# A minibinder against a Ruminococcus competence regulator

The target was the Ruminococcus negative regulator of genetic competence, sporulation and motility: MTVDKLGDNKLLIKLDESDMENFELDFGKMSLENEDNQKVIIGLMRLACCRAGLDTNGKNVKIEAFSFGNECCILVTANPKKRKYRLKKSDSGLCWKMANASDFLNAVEVLYRSNICCRKSSAYEMSGNYYLVFDYFSLPKHMIRVLSEYGERQKHRNAAARVRENANLLCHTDAVAVIGKFLV

The starting binder had 67 residues: SKTTYPFTLPDENGNPKPYAMEVDEDAEDGPIGEGEFDSPLTEDQIEEVKEIMGERLSVNVELEEIN

A model of the two together, with the target as the first chain:
């Protein structure tokens, strides 16, 4: 029995007539539907993968058998299992927490003075903490830098939703402009 | 109609590995797209895909594994 590795994910197992006898394989019945042949072929595949260093753990394994006269070839292909993910729209916004009113007002003032339009911005207060929620997919880097100077991005997937449901609403729309107008 | 959005994620060695998401831009409810990956995504990879796709689609998105 010989084992040849073909690329990163394939083995070719060659069985001559003597090998077929030694393993008690009947080539005329090389169907994987035959339980006895299936057990022998799986055992040979495991031995060959171990010898050749082909990792089949957690992978989809395809086994193909071919006859060539009195010999048999078994092609083993190990493919990674594909993982599927779904993409959904989220009504969660980007959420930033400021520890006190001073940090909150400073962040708003800098954003306002920078003439940054944040129409989909809202502001909240809860237990002495202040929150800015932005209903955008991302923010410009210069806005992120300002917000990160005065507060902390809340990365929990429900952070914006929790703030909207539980915190005291200060301004529901265009919060940077509405609040910022009174700071200059 | 569906649109394919290609992108890359770094592998274990930091080399860019190509992936794609197929998005139904007309979908209003439920999943708007799907993608196939070679292994379960880490939390950091999930956030990176969300940021890439959110920017390209101009919406906030979530990413969930299909059982």
């Amino acid at each position: 029995m010989t084992v040849d590795k073909l690329g990163d994910n394939k083995l070719l197992i060659k069985l001559d007539e003597s090998d077929m006898e030694n393993f008690e394989l009947d080539f005329g019945k090389m169907s994987l539907e035959n339980e006895d042949n299936q057990k022998v072929i799986i055992g040979l595949m495991r031995l060959a993968c171990c010898r050749a260093g082909l990792d089949t753990n957690g992978k989809n394994v395809k086994i193909e058998a071919f006859s060539f006269g009195n010999e048999c070839c078994i092609l083993v292909t190990a493919n990674p299992k594909k993982r599927k993910y779904r993409l959904k729209k989220s009504d969660s916004g980007l959420c930033w927490k400021m520890a006190n009113a001073s940090d909150f007002l400073n962040a708003v003032e800098v954003l306002y003075r920078s003439n940054i339009c944040c129409r989909k911005s809202s502001a909240y207060e809860m237990s002495g903490n202040y929150y800015l929620v932005f209903d955008y997919f991302s923010l410009p880097k210069h806005m992120i830098r300002v917000l990160s100077e005065y507060g902390e991005r809340q990365k929990h997937r429900n952070a914006a939703a929790r703030v909207r449901e539980n915190a005291n609403l200060l301004c529901h729309t265009d919060a940077v402009a509405v609040i910022g107008k009174f700071l200059v | 109609s569906k649109t394919t959005y290609p992108f890359t994620l770094p592998d274990e060695n930091g080399n860019p590995k190509p992936y794609a998401m197929e998005v139904d831009e007309d979908a209003e409810d439920g999943p708007i797209g799907e993608g196939e990956f070679d292994s379960p995504l880490t939390e950091d990879q999930i956030e990176e895909v969300k940021e890439i796709m959110g920017e390209r689609l101009s919406v906030n998105v979530e990413l969930e594994e299909i059982n």

The site comprised a basic target strand, Arg83 to Lys89, and nearby loops bearing Lys120 and Phe137. Below, residues numbered 80 or higher are the target's, and the rest are the binder's. All structures and outcomes were computed, not measured. Each round edited the template, the best design so far.

## The Phe137 loop and the paired strands

Round 1 applied Ile32Thr + Ser58Asp to the starting binder, which could not be reliably placed on the target. Through these edits, predicted affinity rose sharply, and the variant became the template. Asp58 hydrogen-bonded to the Phe137 backbone and, through its own backbone, to Lys120, while Thr32 only grazed Leu87 and Lys88. Neither edit was tested alone.

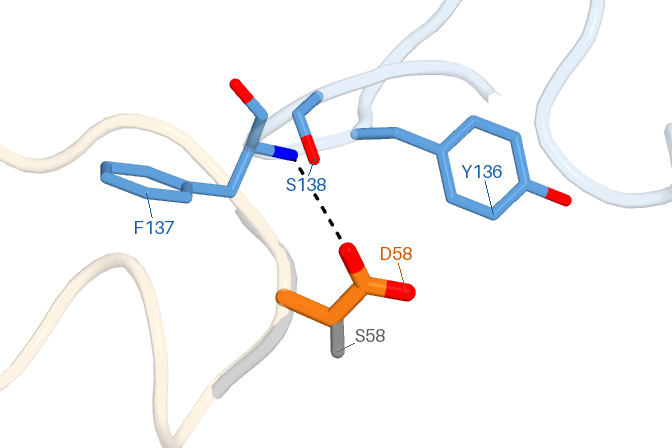
Ser58Asp (old side chain gray, new orange) beside target Tyr136, Phe137 and Ser138 (blue), with the old binder laid onto the new pose. Throughout, dashed lines are the polar contacts of just the one model drawn; the description keeps to bonds found in a majority of the models.

Round 2 tried Gly33Asn + Glu51Pro + Glu64Asp. Strand residues Gly33 and Glu64 had paired with the backbones of Leu87 and Arg86, and helical Glu51 had rested on Phe137. In predicted binding, the variant was severely impaired. No dependable complex emerged; proline may have broken the helix, or asparagine crowded the pairing.

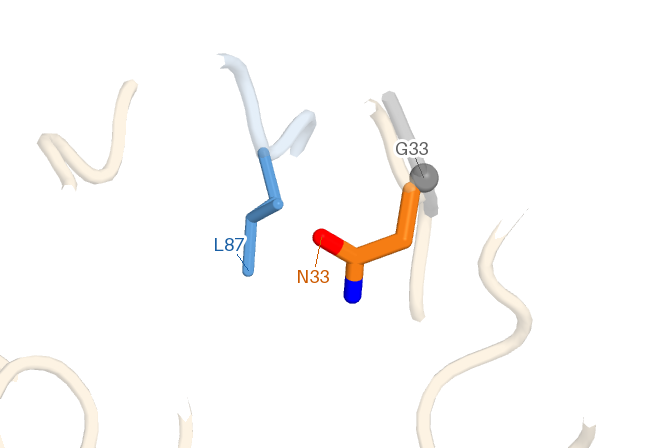
Gly33Asn near target Leu87, with the variant laid onto the template's pose.

Round 3 made Glu55Lys + Val61Pro. Helical Glu55 had touched Phe137, and strand residue Val61 had touched Leu87 and Lys88. The change seemed to hurt modelled binding. Lys55 kept its contact, but Pro61 lost Lys88, and Pro31 stopped pairing with Lys89. Proline, lacking an amide hydrogen, probably suited the strand poorly.

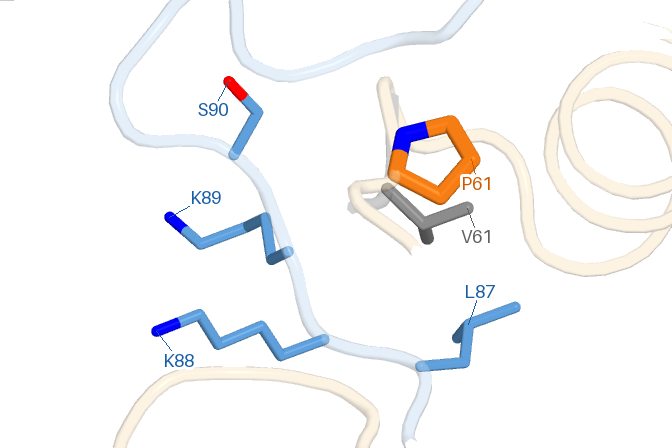
Val61Pro beside target Leu87 to Ser90.

Round 4 combined Gly35Ala + Asp58Glu + Val59Gln. Gly35 had paired with Tyr85, while in the binder's loop Asp58 held Phe137 and Lys120, and Val59 met Lys89. The edits appeared to compromise predicted binding. Ala35 stayed paired, but Glu58 lay against Phe137 without hydrogen bonds, and Gln59 made little contact. The longer side chains may have unseated the loop.

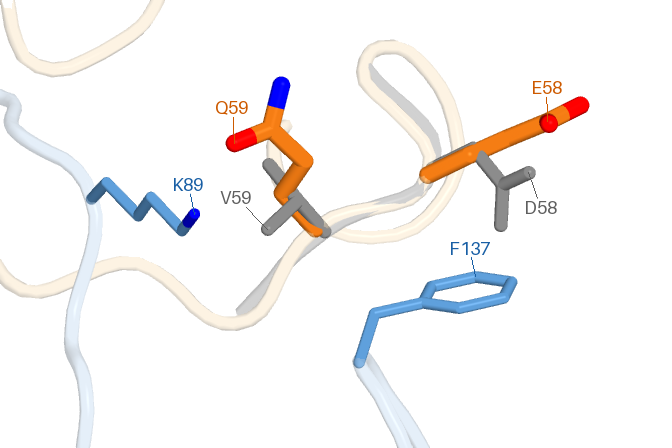
Asp58Glu and Val59Gln near target Lys89 and Phe137, with the old binder laid onto the new pose.

## Along the basic strand

Round 5 introduced Leu63Phe + Glu65Asn. Leu63 had leaned on Tyr85 and Leu87, and Glu65 had touched Tyr85 and formed a salt bridge with Arg83. For this pair, computed binding was steady, and the template stayed. Phe63 also reached Arg86, and Asn65 bonded to the Lys84 backbone, perhaps offsetting the lost bridge.

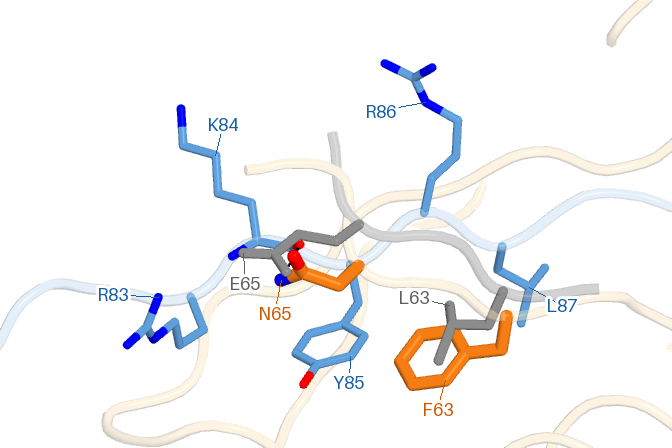
Leu63Phe and Glu65Asn along target Arg83 to Leu87.

Round 6 tested Thr32Arg + Glu62Arg + Ile66Val. Thr32 had been peripheral, Glu62 had paired with Lys88 and bonded to Ser90, and Ile66 had paired with Lys84. Predicted affinity was about retained from the template, which remained in place. Both pairings survived, which may explain why Arg62 was tolerated beside the similarly positive Lys88.

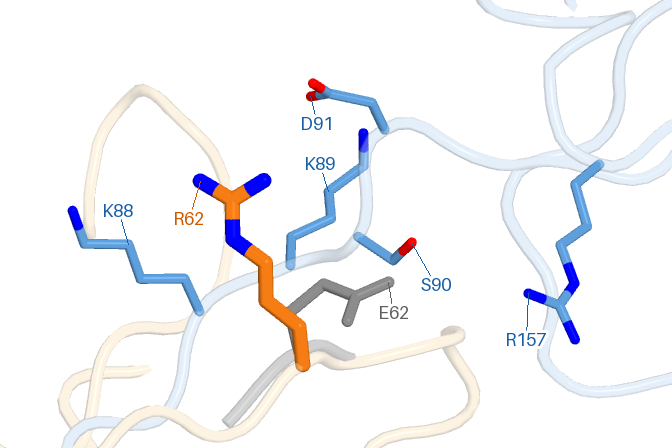
Glu62Arg near target Lys88 to Asp91 and Arg157.

## The binder's loops and adjoining strands

Round 7 made Glu36Ala + Asp58Glu, where Glu36 had touched Lys84 and Asp58 had held Phe137 and Lys120. With this modification, expected affinity fell steeply. Both new residues scarcely reached the target. Glutamate again lost aspartate's hydrogen bonds, suggesting that charge alone was insufficient at position 58.

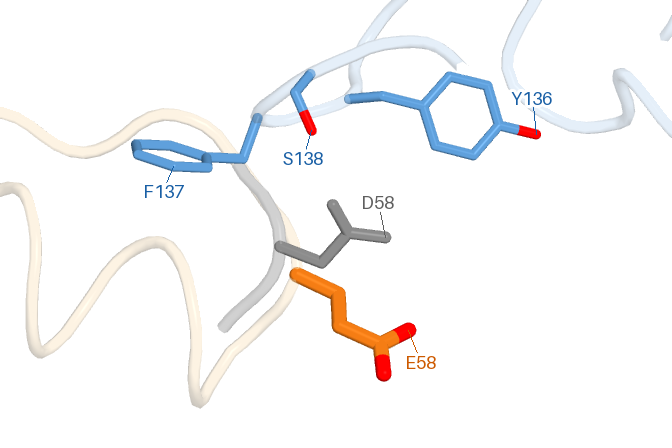
Asp58Glu beside target Tyr136, Phe137 and Ser138.

Round 8 tried Gly35Ala + Pro40Lys + Val59Met, at residues that had met Tyr85, Arg83 and Lys89, respectively. Binding-wise, the variant was predicted to be impaired. Ala35 and Met59 kept their contacts, but Lys40 largely left Arg83, possibly through charge repulsion, and Pro31 lost its pairing with Lys89.

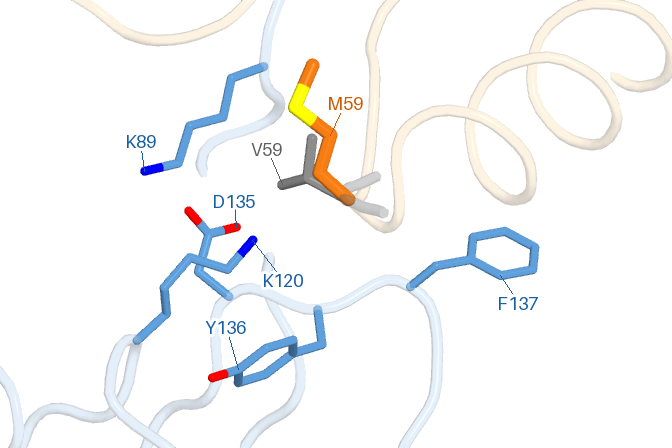
Val59Met among target Lys89, Lys120 and Asp135 to Phe137.

Round 9 introduced Leu63Gln + Glu64Asp. Leu63 had covered Tyr85 and Leu87, and Glu64 had paired with Arg86. The change seemed to hurt predicted binding badly. The binder could no longer be placed reliably. Glutamine is a polar substitute for a hydrophobic contact, and aspartate forms strands poorly, so either could have contributed.

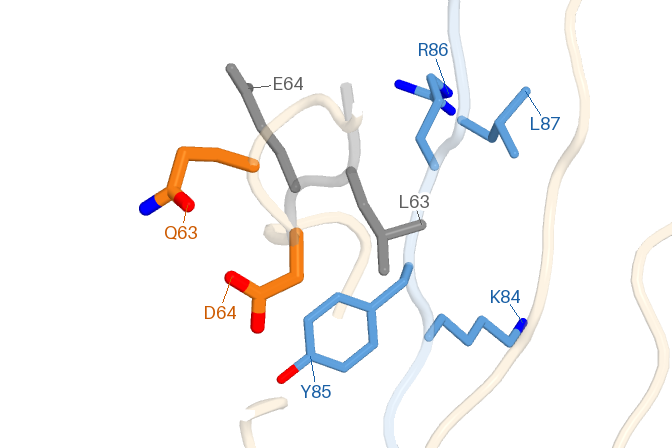
Leu63Gln and Glu64Asp along target Lys84 to Leu87, with the variant laid onto the template's pose.

Round 10 combined Asp38Ser + Pro40Glu + Asp58Gly. Asp38 had formed a salt bridge with Lys82, Pro40 had touched Arg83, and Asp58 had bonded to Phe137 and Lys120. The edits appeared to compromise computed binding greatly. Glu40 still met Arg83, but the bridge and the bonds at position 58 vanished, plausibly loosening both loops.

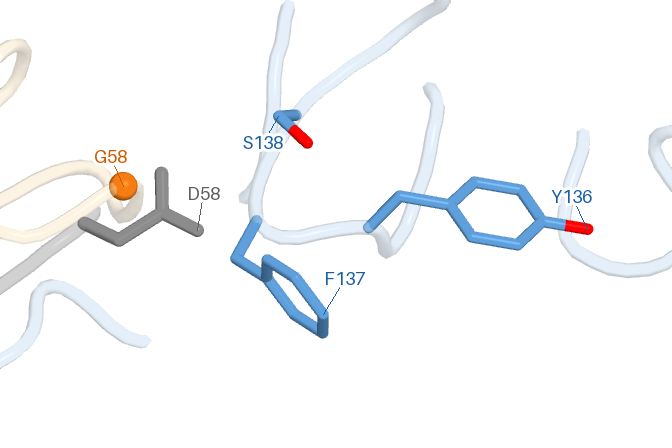
Asp58Gly beside target Tyr136, Phe137 and Ser138.

Round 11 tested Gly33Ile + Gly35Leu + Val59Met. The glycines had paired with Leu87 and Tyr85, and Val59 had touched Lys89. For this set, modelled binding was much lower. Both pairings persisted, and Ile33 and Met59 reached Phe137, but Met21 lost Leu87, Pro31 its bond to Lys89, and Glu51 its contact with Phe137. The added bulk probably displaced neighbours.

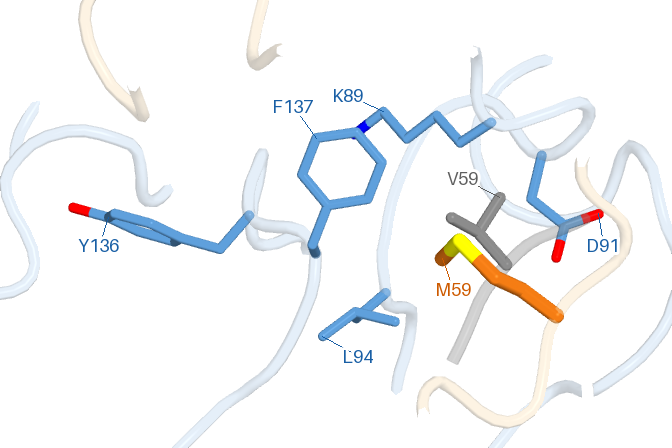
Val59Met among target Lys89, Asp91, Leu94, Tyr136 and Phe137, with the old binder laid onto the new pose.

Round 12 made Pro40Glu + Arg56Tyr + Leu57Ala. Pro40 had touched Arg83, helical Arg56 had no lasting partner, and Leu57 had grazed Leu87. Predicted affinity improved greatly over the template, and this variant replaced it. Glu40 kept Arg83, Tyr56 brushed Ser138, and Ala57 settled on Phe137. Glu51 and Glu55 left that ring as Val23 reached it, and Glu25 engaged Lys120 and Tyr136. The smaller residue at 57 may have allowed this repacking, though no edit was isolated.

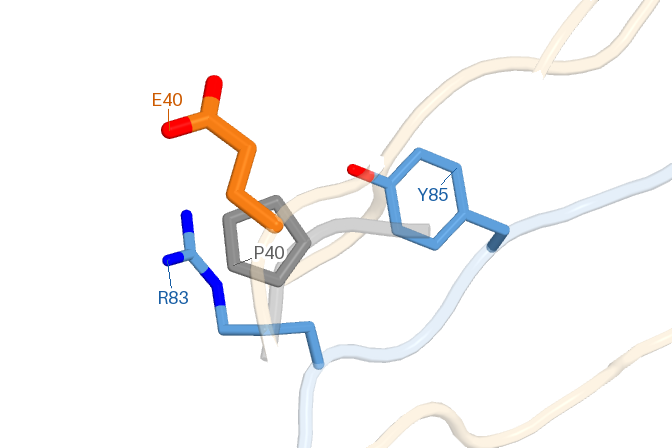
Pro40Glu beside target Arg83 and Tyr85.

Round 13 tried Ala27Leu + Ser39Ile. The Ala27 backbone had bonded to Lys120, and Ser39 had skimmed Lys81 and Arg83. Through these loop edits, predicted affinity fell sharply. Leu27 lost contact, Glu25 released Ser138, and the bridge from Asp38 to Lys82 broke, suggesting that larger hydrophobic side chains had shifted the loops.

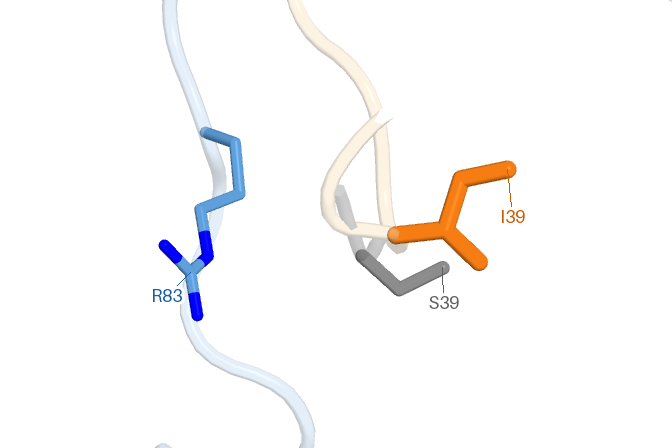
Ser39Ile beside target Arg83.

## The sheet and its flanks

Round 14 introduced Gly35Leu + Leu41Phe + Glu62Thr. Gly35 and Leu41 had engaged Tyr85, while Glu62 had paired with Lys88 and lain against it and Ser90. In modelled binding, the variant was heavily impaired. Their backbone bonds held, but Thr62 lost the packing and Glu25 left Phe137 and Ser138. Extra bulk near Tyr85 may have tilted the binder.

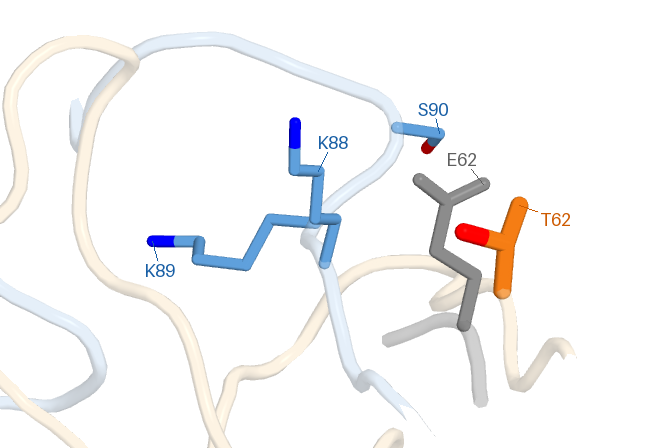
Glu62Thr beside target Lys88, Lys89 and Ser90.

Round 15 combined Glu34Ile + Asp58Phe + Val59Tyr. Glu34 had formed a salt bridge with Arg86. In this template Asp58 had bonded to Phe137, Leu139, Lys141 and Arg153, and Val59 had nestled among Lys89, Asp91, Leu94 and Phe137. The change seemed to hurt expected binding severely. Ile34 merely touched Arg86, Phe58 hardly met Phe137, and Tyr59 moved toward Ser138 and Ile144. Lost salt bridges and backbone bonds were a likely cause.

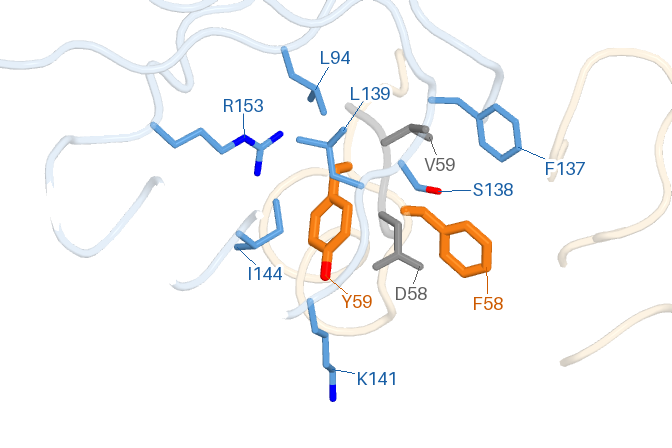
Asp58Phe and Val59Tyr near target Leu94, Phe137, Lys141, Ile144 and Arg153, with the old binder laid onto the new pose.

Round 16 tested Glu36Asp + Phe37Tyr + Glu62Ile. Glu36 had formed a salt bridge with Lys84, and Phe37 and Glu62 had paired with Arg83 and Lys88. The edits appeared to compromise predicted binding greatly. The pairings remained, but Asp36, perhaps too short, lost the bridge. Ile62 no longer packed against Lys88, and Glu25 and Ala27 lost hydrogen bonds.

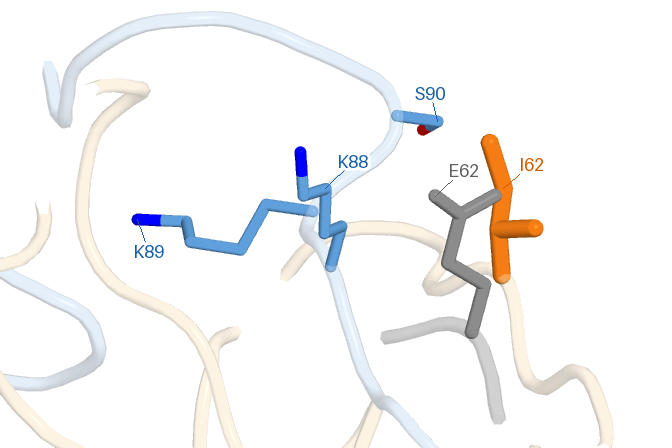
Glu62Ile beside target Lys88, Lys89 and Ser90.

Round 17 made Gly33Trp + Glu64Gln, at residues paired with Leu87 and Arg86. For these edits, computed binding was far lower. Trp33 lay on Leu87 and Phe137, and Gln64 bonded to Lys88, but Val23 lost Phe137 and Glu25 lost Lys120. As with isoleucine, a side chain at 33 seemed to displace other contacts.

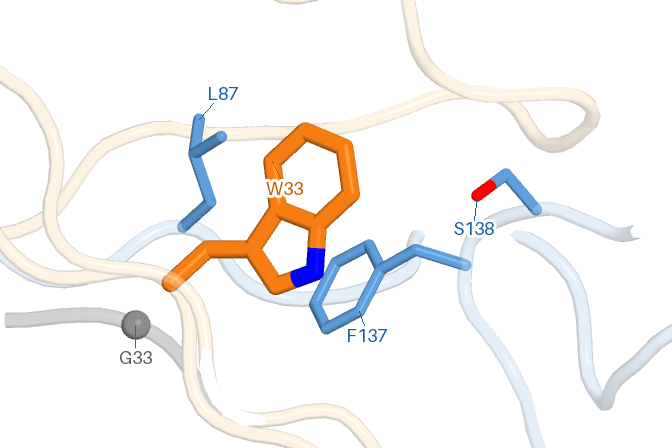
Gly33Trp beside target Leu87, Phe137 and Ser138.

Round 18 tried Leu41Ile + Glu62Met + Asn67Gln. Leu41 had held Tyr85, Glu62 had lain against Lys88 and Ser90, and Asn67 had no regular partner. Predicted affinity was much diminished versus the template. Ile41 switched to Arg83, Met62 kept only its backbone pairing, and Gln67 stayed free. Glu25 and Ala27 again lost hydrogen bonds, a distant effect that the local contacts did not explain.

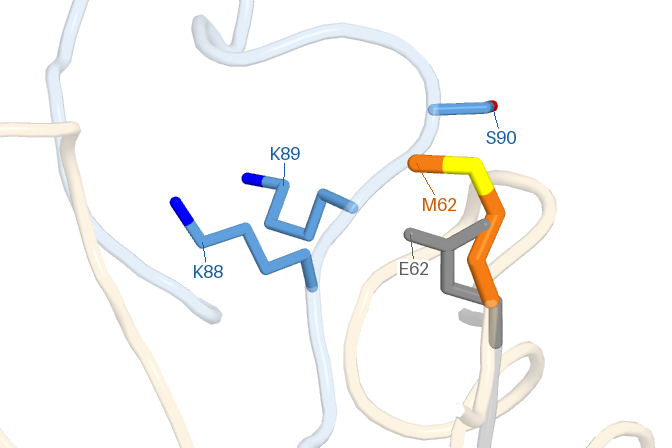
Glu62Met beside target Lys88, Lys89 and Ser90.

## The whole interface

The best design came from round 12, carried Ile32Thr + Pro40Glu + Arg56Tyr + Leu57Ala + Ser58Asp, and was predicted to bind far better than the start: SKTTYPFTLPDENGNPKPYAMEVDEDAEDGPTGEGEFDSELTEDQIEEVKEIMGEYADVNVELEEIN

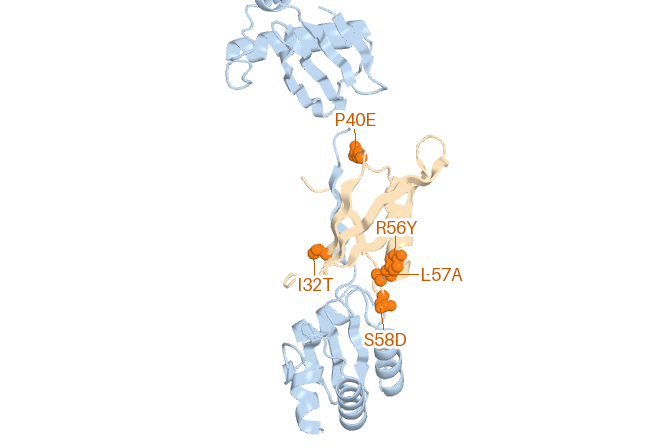
The final complex, with the target pale blue, the binder pale orange and side chains that differ from the start as orange spheres.

The predictions favored a binder that flanked the target's basic strand with two of its own, pairing through positions 33, 35 and 37 and through 62, 64 and 66. Acidic residues at 34, 36, 38 and 65 met the target's positive charges, while hydrophobic residues at 21, 37, 41, 61 and 63 covered Tyr85 and Leu87. Around Phe137, they favored aspartate at 58, compact nonpolar residues at 23, 57 and 59, and an undisturbed loop at Glu25 and Ala27.

Because edits came in groups, the cautions are inferences. The predictions disfavored variants with side chains at glycines 33 and 35, proline at 51 or 61, aspartate at 64, or any replacement of Asp58. New contacts from bulky residues generally did not repay the loss of existing ones around Phe137.